# Shaping a minibinder for a Sphingomonas monooxygenase family protein

We start with a helical minibinder of 84 residues, which rests its second and fourth helices against our target, an antibiotic biosynthesis monooxygenase family protein from a Sphingomonas bacterium. Every structure and outcome is computed from models of where the proteins meet, and nothing is measured.

The target: MSVLCTATWVIRQECADDFVTTLGGMFAETRTHDGFIGIRLLKSETAENEFILLQEWETTQHHQAYVAFRGERGDLDRLAAMTAGPTPIRYWGADPLAAA

The starting design: GIEELDIDFEEIKEDYRENPFKVLQFLSRLFRAVKSAKKPELEKYKEKVEKFYELLKKLQKGDGLFELAKYFIKKIRKEIKRRQ

Modelled complex:
Amino acid sequence: MSVLCTATWVIRQECADDFVTTLGGMFAETRTHDGFIGIRLLKSETAENEFILLQEWETTQHHQAYVAFRGERGDLDRLAAMTAGPTPIRYWGADPLAAA
Amino acid sequence: GIEELDIDFEEIKEDYRENPFKVLQFLSRLFRAVKSAKKPELEKYKEKVEKFYELLKKLQKGDGLFELAKYFIKKIRKEIKRRQ
């Protein structure tokens, strides 16, 4: 069963275009990592400069390895410099309404 | 260097509680520092990793951050052990 990871981003107004470009530039490489299934970046309809990054991976361990890869490269520092607020990160898996 | 990572844990607790991404940022910087450290410095990094882990256990909140942080700490511990 796959997992969905959500990360919600609050971005400094002057960095919003840069954030989208920077994150979008990473996606081609992201798609090559073991366990990758899908990725989407969505802009908030109600709050300026807020985004949700939706990632689907085969397991949480695959996503963890990917984040460590980004951290090792310094990419988390680049993203952190653009933020104006907290970036909650959560994993979502089982659908409690799914039929057996 | 290790001096760049010498952050007052009392000041960090409030930032980390409010911004869990800073936990990952700190751990990524610590990992890179360990990879470039000289052997005599590794014991100080080991001490800093373990102090941070104890802080993280006190600040644990959600279902994603603690697991990501534990994974990072496991990688850092392995690198220190490999280098020693």

On binder helix 2, Phe21 nestles among target Trp9, Leu76, Leu79, Ala80 and Thr87, while Arg32 and Lys35 pair with target Asp77 and Glu72, respectively. On helix 4, Leu68 lies between a target helix and strand, and Tyr71 leans against that same helix. Each round alters the best design so far, which we call the template.

## Round 1: Y71H

Binder Tyr71, lying across target Gln64, Ala65 and Ala68, becomes histidine. Predicted affinity falls, and the binder can no longer be placed reliably. A smaller, more polar ring probably covers this alanine patch less well.

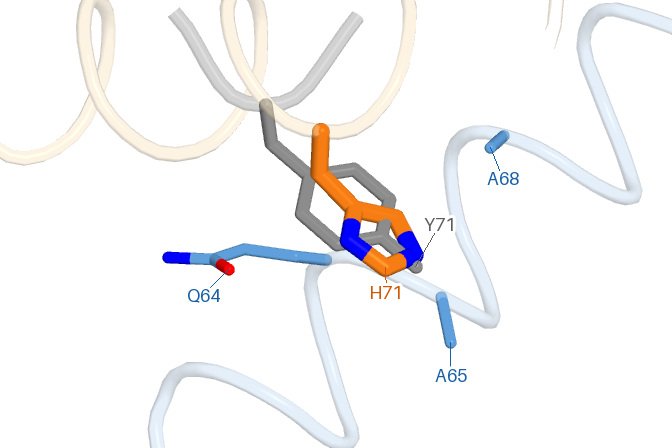
Y71H beside target Gln64, Ala65 and Ala68, with the old side chain gray, the new one orange and target residues blue. Only one of the repeated predictions is pictured each time, with dashes for its possible hydrogen bonds; the discussion ignores those that don't recur across predictions.

## Round 2: P20F/F21H/D63I

Binder Pro20 touches target Thr87, Phe21 fills the hydrophobic pocket, and Asp63 has no steady partner. The combination is predicted to be very damaging, leaving the binding position uncertain. A polar histidine among the target's leucines is a plausible cause, though we cannot separate the changes.

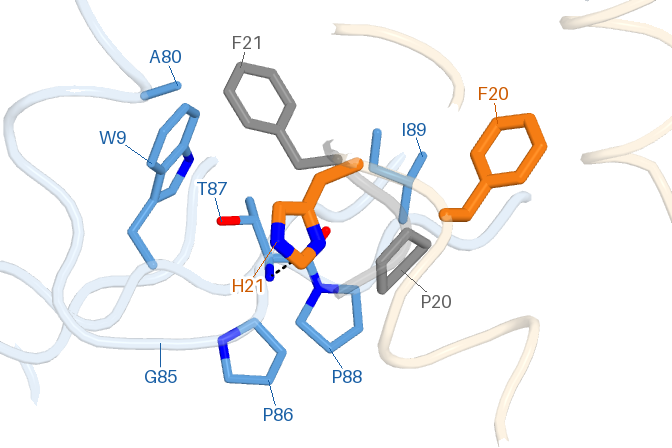
F21H and P20F near target Trp9, Ala80 and Thr87.

## Round 3: P20Q/L24V/R32Q/K35R

Alongside binder Pro20, we change Leu24, which grazes target Val67, Leu76 and Ile89, and the salt-bridging Arg32 and Lys35. This variant is expected to be a weaker binder. No dependable arrangement emerges, perhaps partly because glutamine lacks the charge to pair with target Asp77.

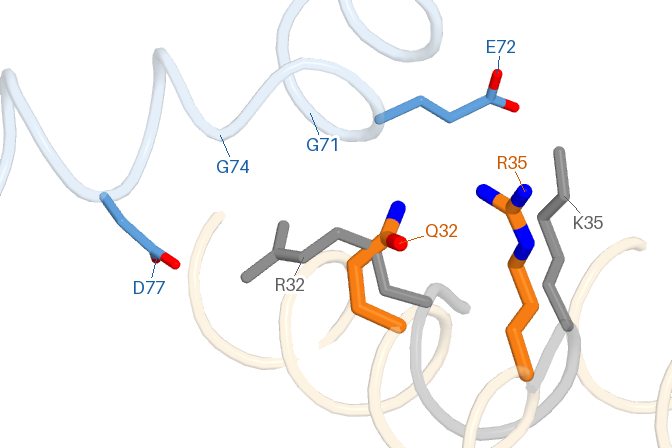
R32Q and K35R near target Glu72 and Asp77.

## Round 4: L55K/G64S/L68I/F72M

Binder Leu55 makes no steady contact, Gly64 skims target Tyr91, and Phe72 rests on target Ala68. Binder Leu68 meets target His63, Gln64, Val67, Ile89 and Tyr91. The modelled interface improves, and this becomes the template.

The new Ser64 hydrogen-bonds to the backbone of target Ile89 and lies against Arg90 and Tyr91. Binder Ile68 keeps target Gln64, Val67 and Tyr91, while Met72 hardly reaches the target. Binder Lys75 takes over from Lys35 in pairing with target Glu72. Serine's hold on the strand may explain the gain, but no change is tested alone.

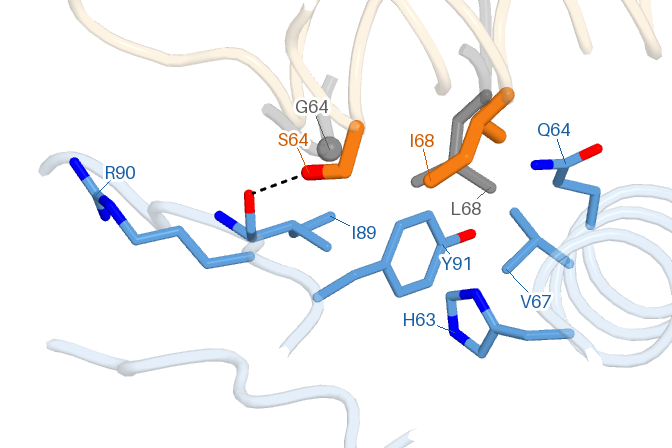
L68I and G64S near target Val67, Ile89, Arg90 and Tyr91.

## Round 5: R32E/I68F/K75R

Binder Arg32 pairs with target Asp77, Ile68 sits against target Val67 and Tyr91, and Lys75 pairs with target Glu72. Predicted affinity falls sharply, with no trustworthy placement. Glutamate probably repels the acidic patch, and phenylalanine may crowd the space that isoleucine fits.

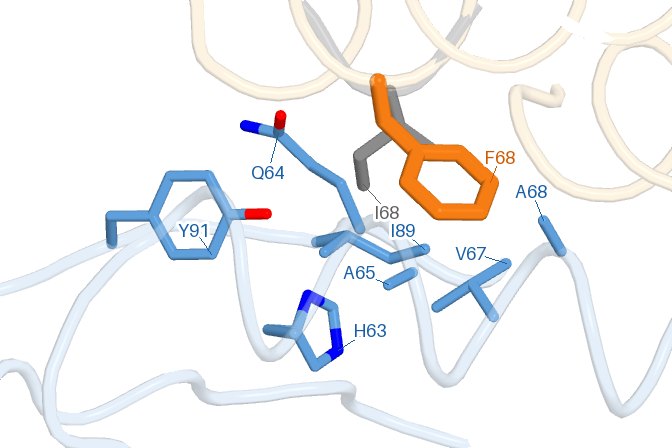
I68F, with the variant laid onto the earlier design's pose, near target Gln64, Val67 and Tyr91.

## Round 6: Q25M/R29K/R32S/E67D

Binder Gln25, Arg29 and Arg32 all meet target Asp77, while Glu67 brushes target Gln64. Here the modelled interface deteriorates badly.

Binder Met25 lies against target Asp77 and Ala80, but Lys29, Ser32 and Asp67 make only glancing contact. Losing the hydrogen bond and salt bridge to target Asp77 likely costs more than binder Lys35 recovers by pairing again with target Glu72.

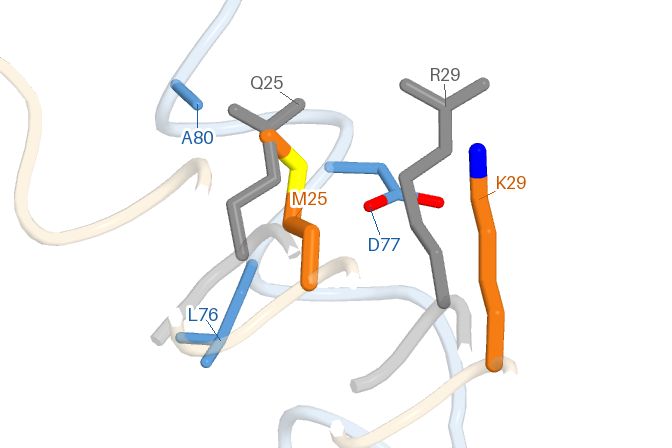
Q25M and R29K beside target Leu76, Asp77 and Ala80.

## Round 7: F21E/L24E/R29Q/Y71W

Binder Phe21 occupies the pocket, with Leu24 at its edge; Arg29 meets target Asp77, and Tyr71 covers the alanine patch. The result is expected to be a much weaker binder, and its position is unresolved. Burying glutamates against hydrophobic residues is the likeliest problem, since charged groups are costly to strip of water.

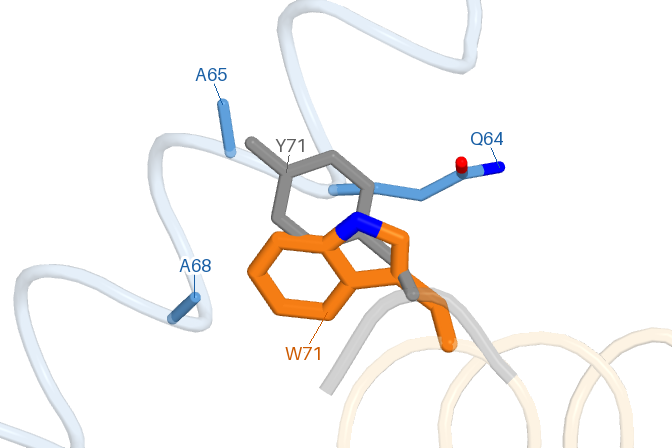
Y71W, with the variant laid onto the earlier design's pose, beside target Gln64, Ala65 and Ala68.

## Round 8: R32Y

Now binder Arg32 changes alone. Besides pairing with target Asp77, it touches target Glu72 and hydrogen-bonds to the backbone of target Gly71. Tyrosine is predicted to be severely damaging, and no convincing complex forms in the model. A rigid, neutral ring presumably cannot replace arginine's flexible reach and positive charge.

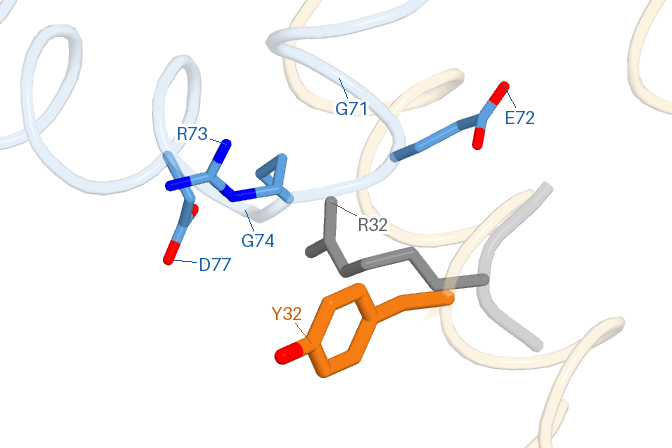
R32Y near target Gly71, Glu72 and Asp77.

## Round 9: P20G/S28G/E67S/K75L

Binder Pro20 rests on target Thr87 and Pro88, and Ser28 on target Gly71. Binder Glu67 grazes target Gln64, and Lys75 pairs with target Glu72. Together the changes are predicted to be tolerated, with no real gain, so the template stays.

The glycines give up most contact and Leu75 loses the salt bridge. However, binder Ser67 hydrogen-bonds to target Gln64 and binder Lys35 returns to target Glu72, so gains and losses may cancel.

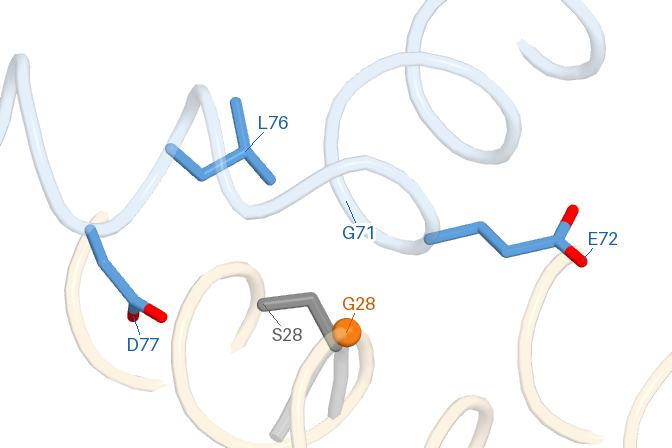
S28G near target Gly71, Glu72, Leu76 and Asp77.

## Round 10: N19D/Y71E/M72F

Binder Asn19 touches target Pro86 and hydrogen-bonds to the backbone of target Thr87. Binder Tyr71 covers the alanine patch, which Met72 just reaches. Predicted affinity falls.

The restored Phe72 spreads over target Val67, Ala68, Gly71 and Leu76. Yet binder Glu71 keeps only target Gln64, and binder positions 19 and 32 lose their hydrogen bonds to the target backbone. Those losses seem to outweigh the added packing.

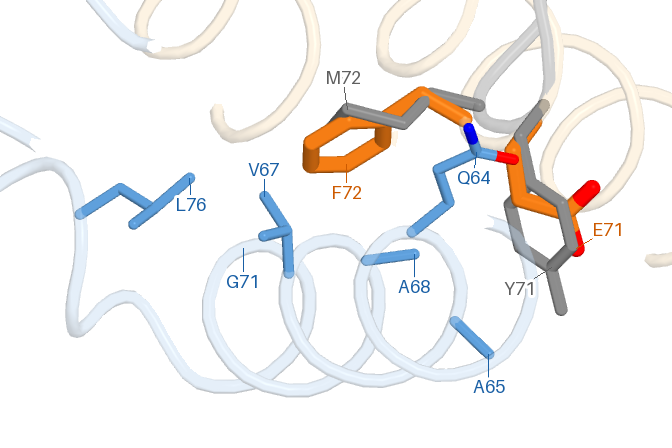
Y71E and M72F near target Gln64, Val67, Ala68 and Leu76.

## Round 11: E47K

Binder Glu47, on helix 3, has no steady contact with the target. Reversing its charge leaves predicted affinity about level, and we keep the template. Lysine finds no partner either, probably because it is too far away.

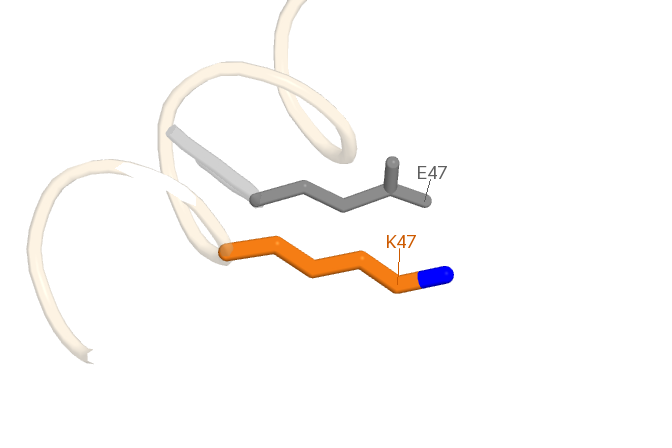
E47K, with no target residue close enough to be drawn.

## Round 12: R32L

Leucine replaces binder Arg32, the partner of target Gly71, Glu72 and Asp77. The modelled interface deteriorates. Leu32 touches target Gly74, and binder Ser28 picks up the hydrogen bond to target Gly71, but the salt bridge is gone. As with tyrosine, the missing charge is a likely cause.

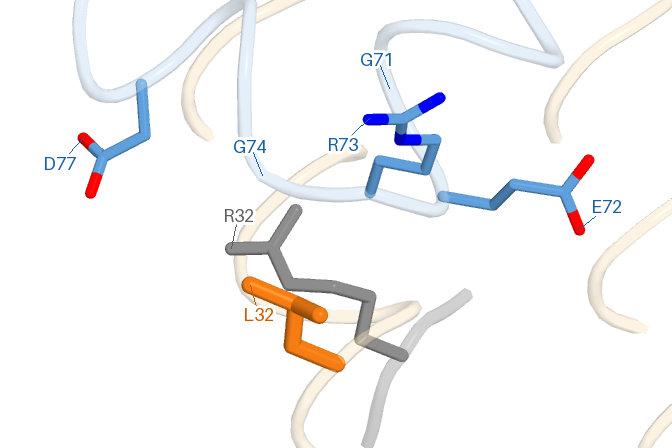
R32L near target Gly71, Gly74 and Asp77.

## Round 13: I68K

Binder Ile68, tucked against target Gln64, Val67 and Tyr91, becomes lysine. Predicted affinity falls steeply, and the binder's placement becomes uncertain. This largely nonpolar site appears to accommodate a charge poorly.

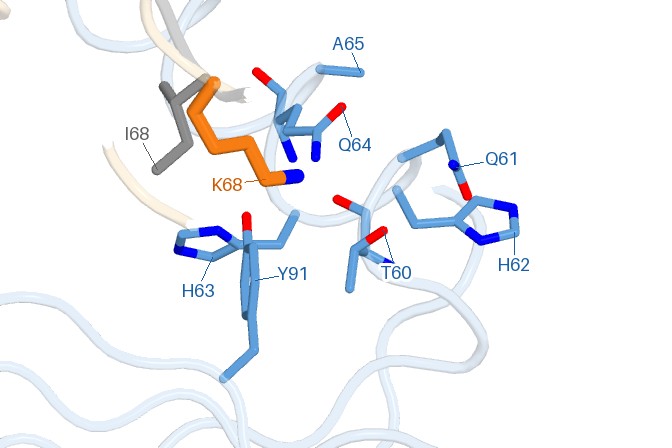
I68K, with the variant laid onto the earlier design's pose, near target His63, Gln64 and Tyr91.

## Round 14: F31M

Binder Phe31 leans on target Glu72. Methionine here is predicted to be advantageous, and we carry it forward.

Met31 keeps the same partner. Elsewhere, binder Lys35 pairs with target Glu72, Pro20 reaches target Ile89, and Glu18 makes a backbone-to-backbone hydrogen bond with target Thr87. A flexible side chain may let the binder settle better, though the local contact alone does not explain the gain.

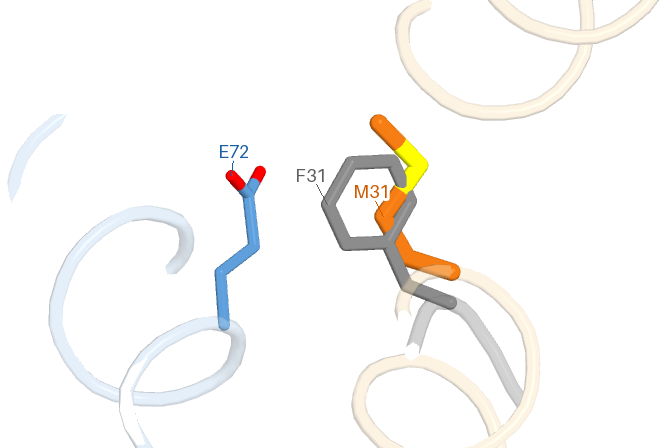
F31M beside target Glu72.

## Round 15: Y71L

We return to binder Tyr71, over target Gln64, Ala65 and Ala68. With leucine, the design is expected to be a far weaker binder. Leu71 misses target Ala65, and although helix 2 gains some contacts, binder Glu18 and Arg32 lose their hydrogen bonds to the target backbone. A branched side chain may seat the helix differently from a flat ring.

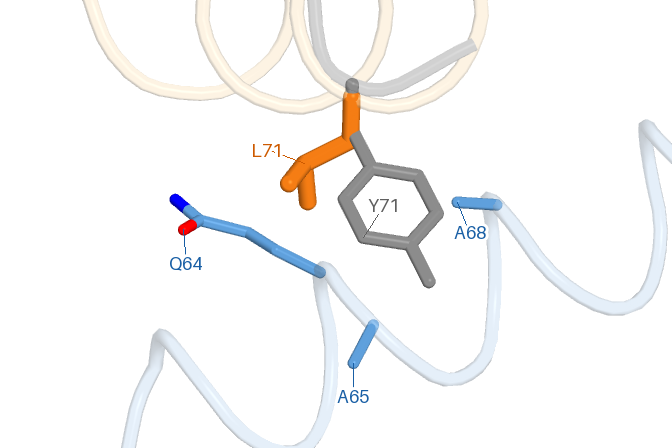
Y71L, with the old binder laid onto the new pose, beside target Gln64, Ala65 and Ala68.

## Round 16: Q25A/S64R/I68T

In this template, binder Gln25 hydrogen-bonds to target Asp77 and Ser64 to the backbone of target Tyr91. Binder Ile68 meets target Gln64, Val67 and Ile89. The modelled interface deteriorates greatly.

Ala25 scarcely reaches the target, Arg64 hydrogen-bonds to target Thr60 instead, and Thr68 retains only target Gln64. Thinner hydrophobic packing and the lost bond to the strand may both contribute.

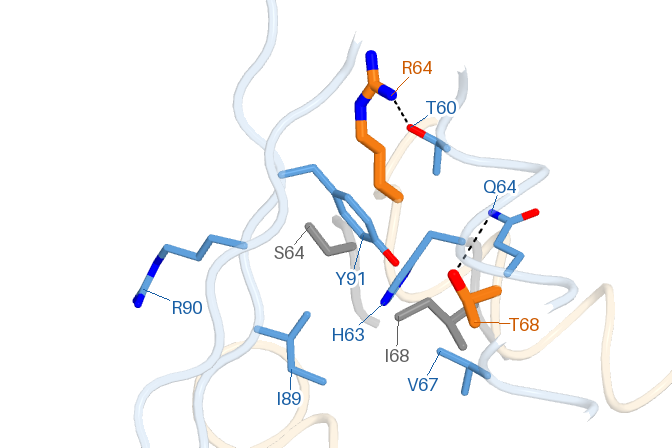
I68T and S64R near target Thr60, Gln64, Val67 and Tyr91.

## Round 17: Q25V/K44R/Y71F

Binder Gln25 meets target Asp77 and Ala80, Lys44 has no steady partner, and Tyr71 covers the alanine patch. Predicted affinity rises, giving us a new template.

Val25 trades a hydrogen bond for packing against target Leu76 and Asp77. Phe71 keeps target Gln64 and Ala65, Arg44 remains unengaged, and binder Glu18 and Pro20 lose their hold on the target. Better nonpolar packing may be responsible, though no single change can take the credit.

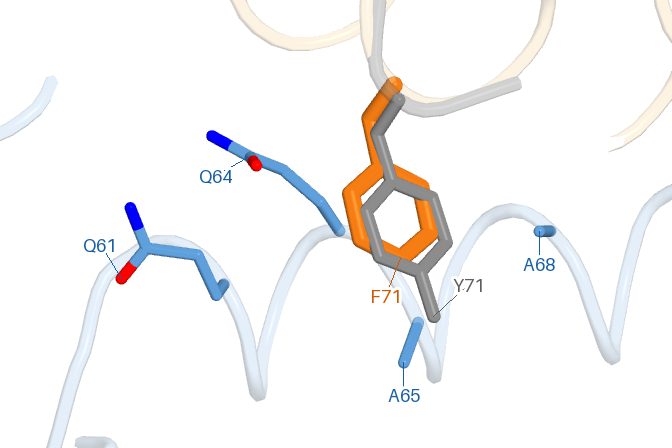
Y71F near target Gln61, Gln64, Ala65 and Ala68.

## Round 18: F21M/V25Y/R29Q/I68F

Binder Phe21 fills the pocket, Val25 touches target Leu76 and Asp77, Arg29 now pairs with that aspartate, and Ile68 sits between target helix and strand. Changing them together is predicted to be highly damaging. With no reliable placement, we can only suspect crowding by the new rings, a poorly filled pocket or the lost charge.

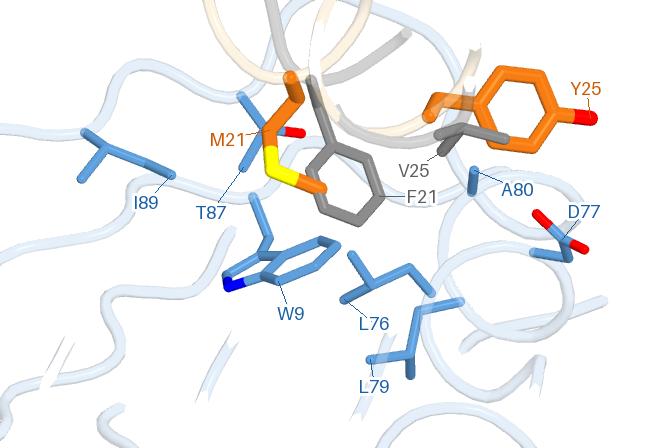
F21M and V25Y near target Trp9, Leu76, Asp77 and Leu79.

## What this target wants

The best design is the template from round 17, carrying Q25V/F31M/K44R/L55K/G64S/L68I/Y71F/F72M. Its interface is modelled with confidence, and it is expected to be a far stronger binder than the starting design.

Its sequence: GIEELDIDFEEIKEDYRENPFKVLVFLSRLMRAVKSAKKPELERYKEKVEKFYEKLKKLQKGDSLFEIAKFMIKKIRKEIKRRQ

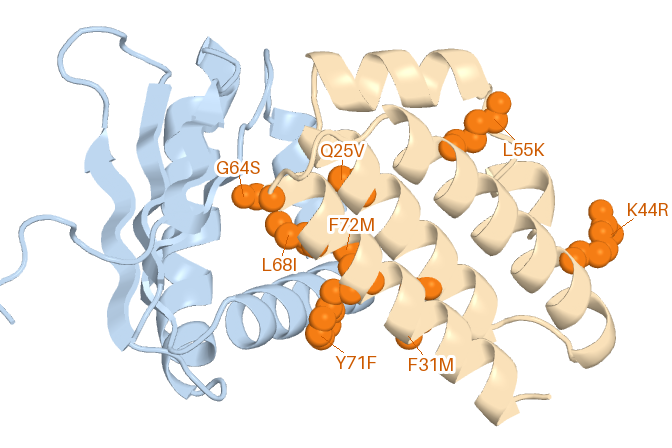
The final complex, with the target pale blue, the binder pale orange and side chains that differ from the start as orange spheres.

On binder helix 2, the predictions favor phenylalanine at 21, in the pocket around target Trp9 and Leu76, although it is never replaced alone. Arginine at 32 has firmer support, linking target Asp77 and the backbone of target Gly71. Binder Arg29, Lys35 and, from helix 4, Lys75 add positive charge around target Asp77 and Glu72. Methionine is favored over phenylalanine at 31, and valine fits at 25.

On binder helix 4, they favor serine at 64 to hydrogen-bond with the target strand, an aliphatic residue such as isoleucine at 68, and tyrosine or phenylalanine at 71, where the hydroxyl appears dispensable.

The predictions argue against removing the charge at binder position 32, adding one at 68, or putting histidine or leucine at 71. Less certainly, because those changes come in groups, they also discourage polar residues at 21 and a bulky ring at 68.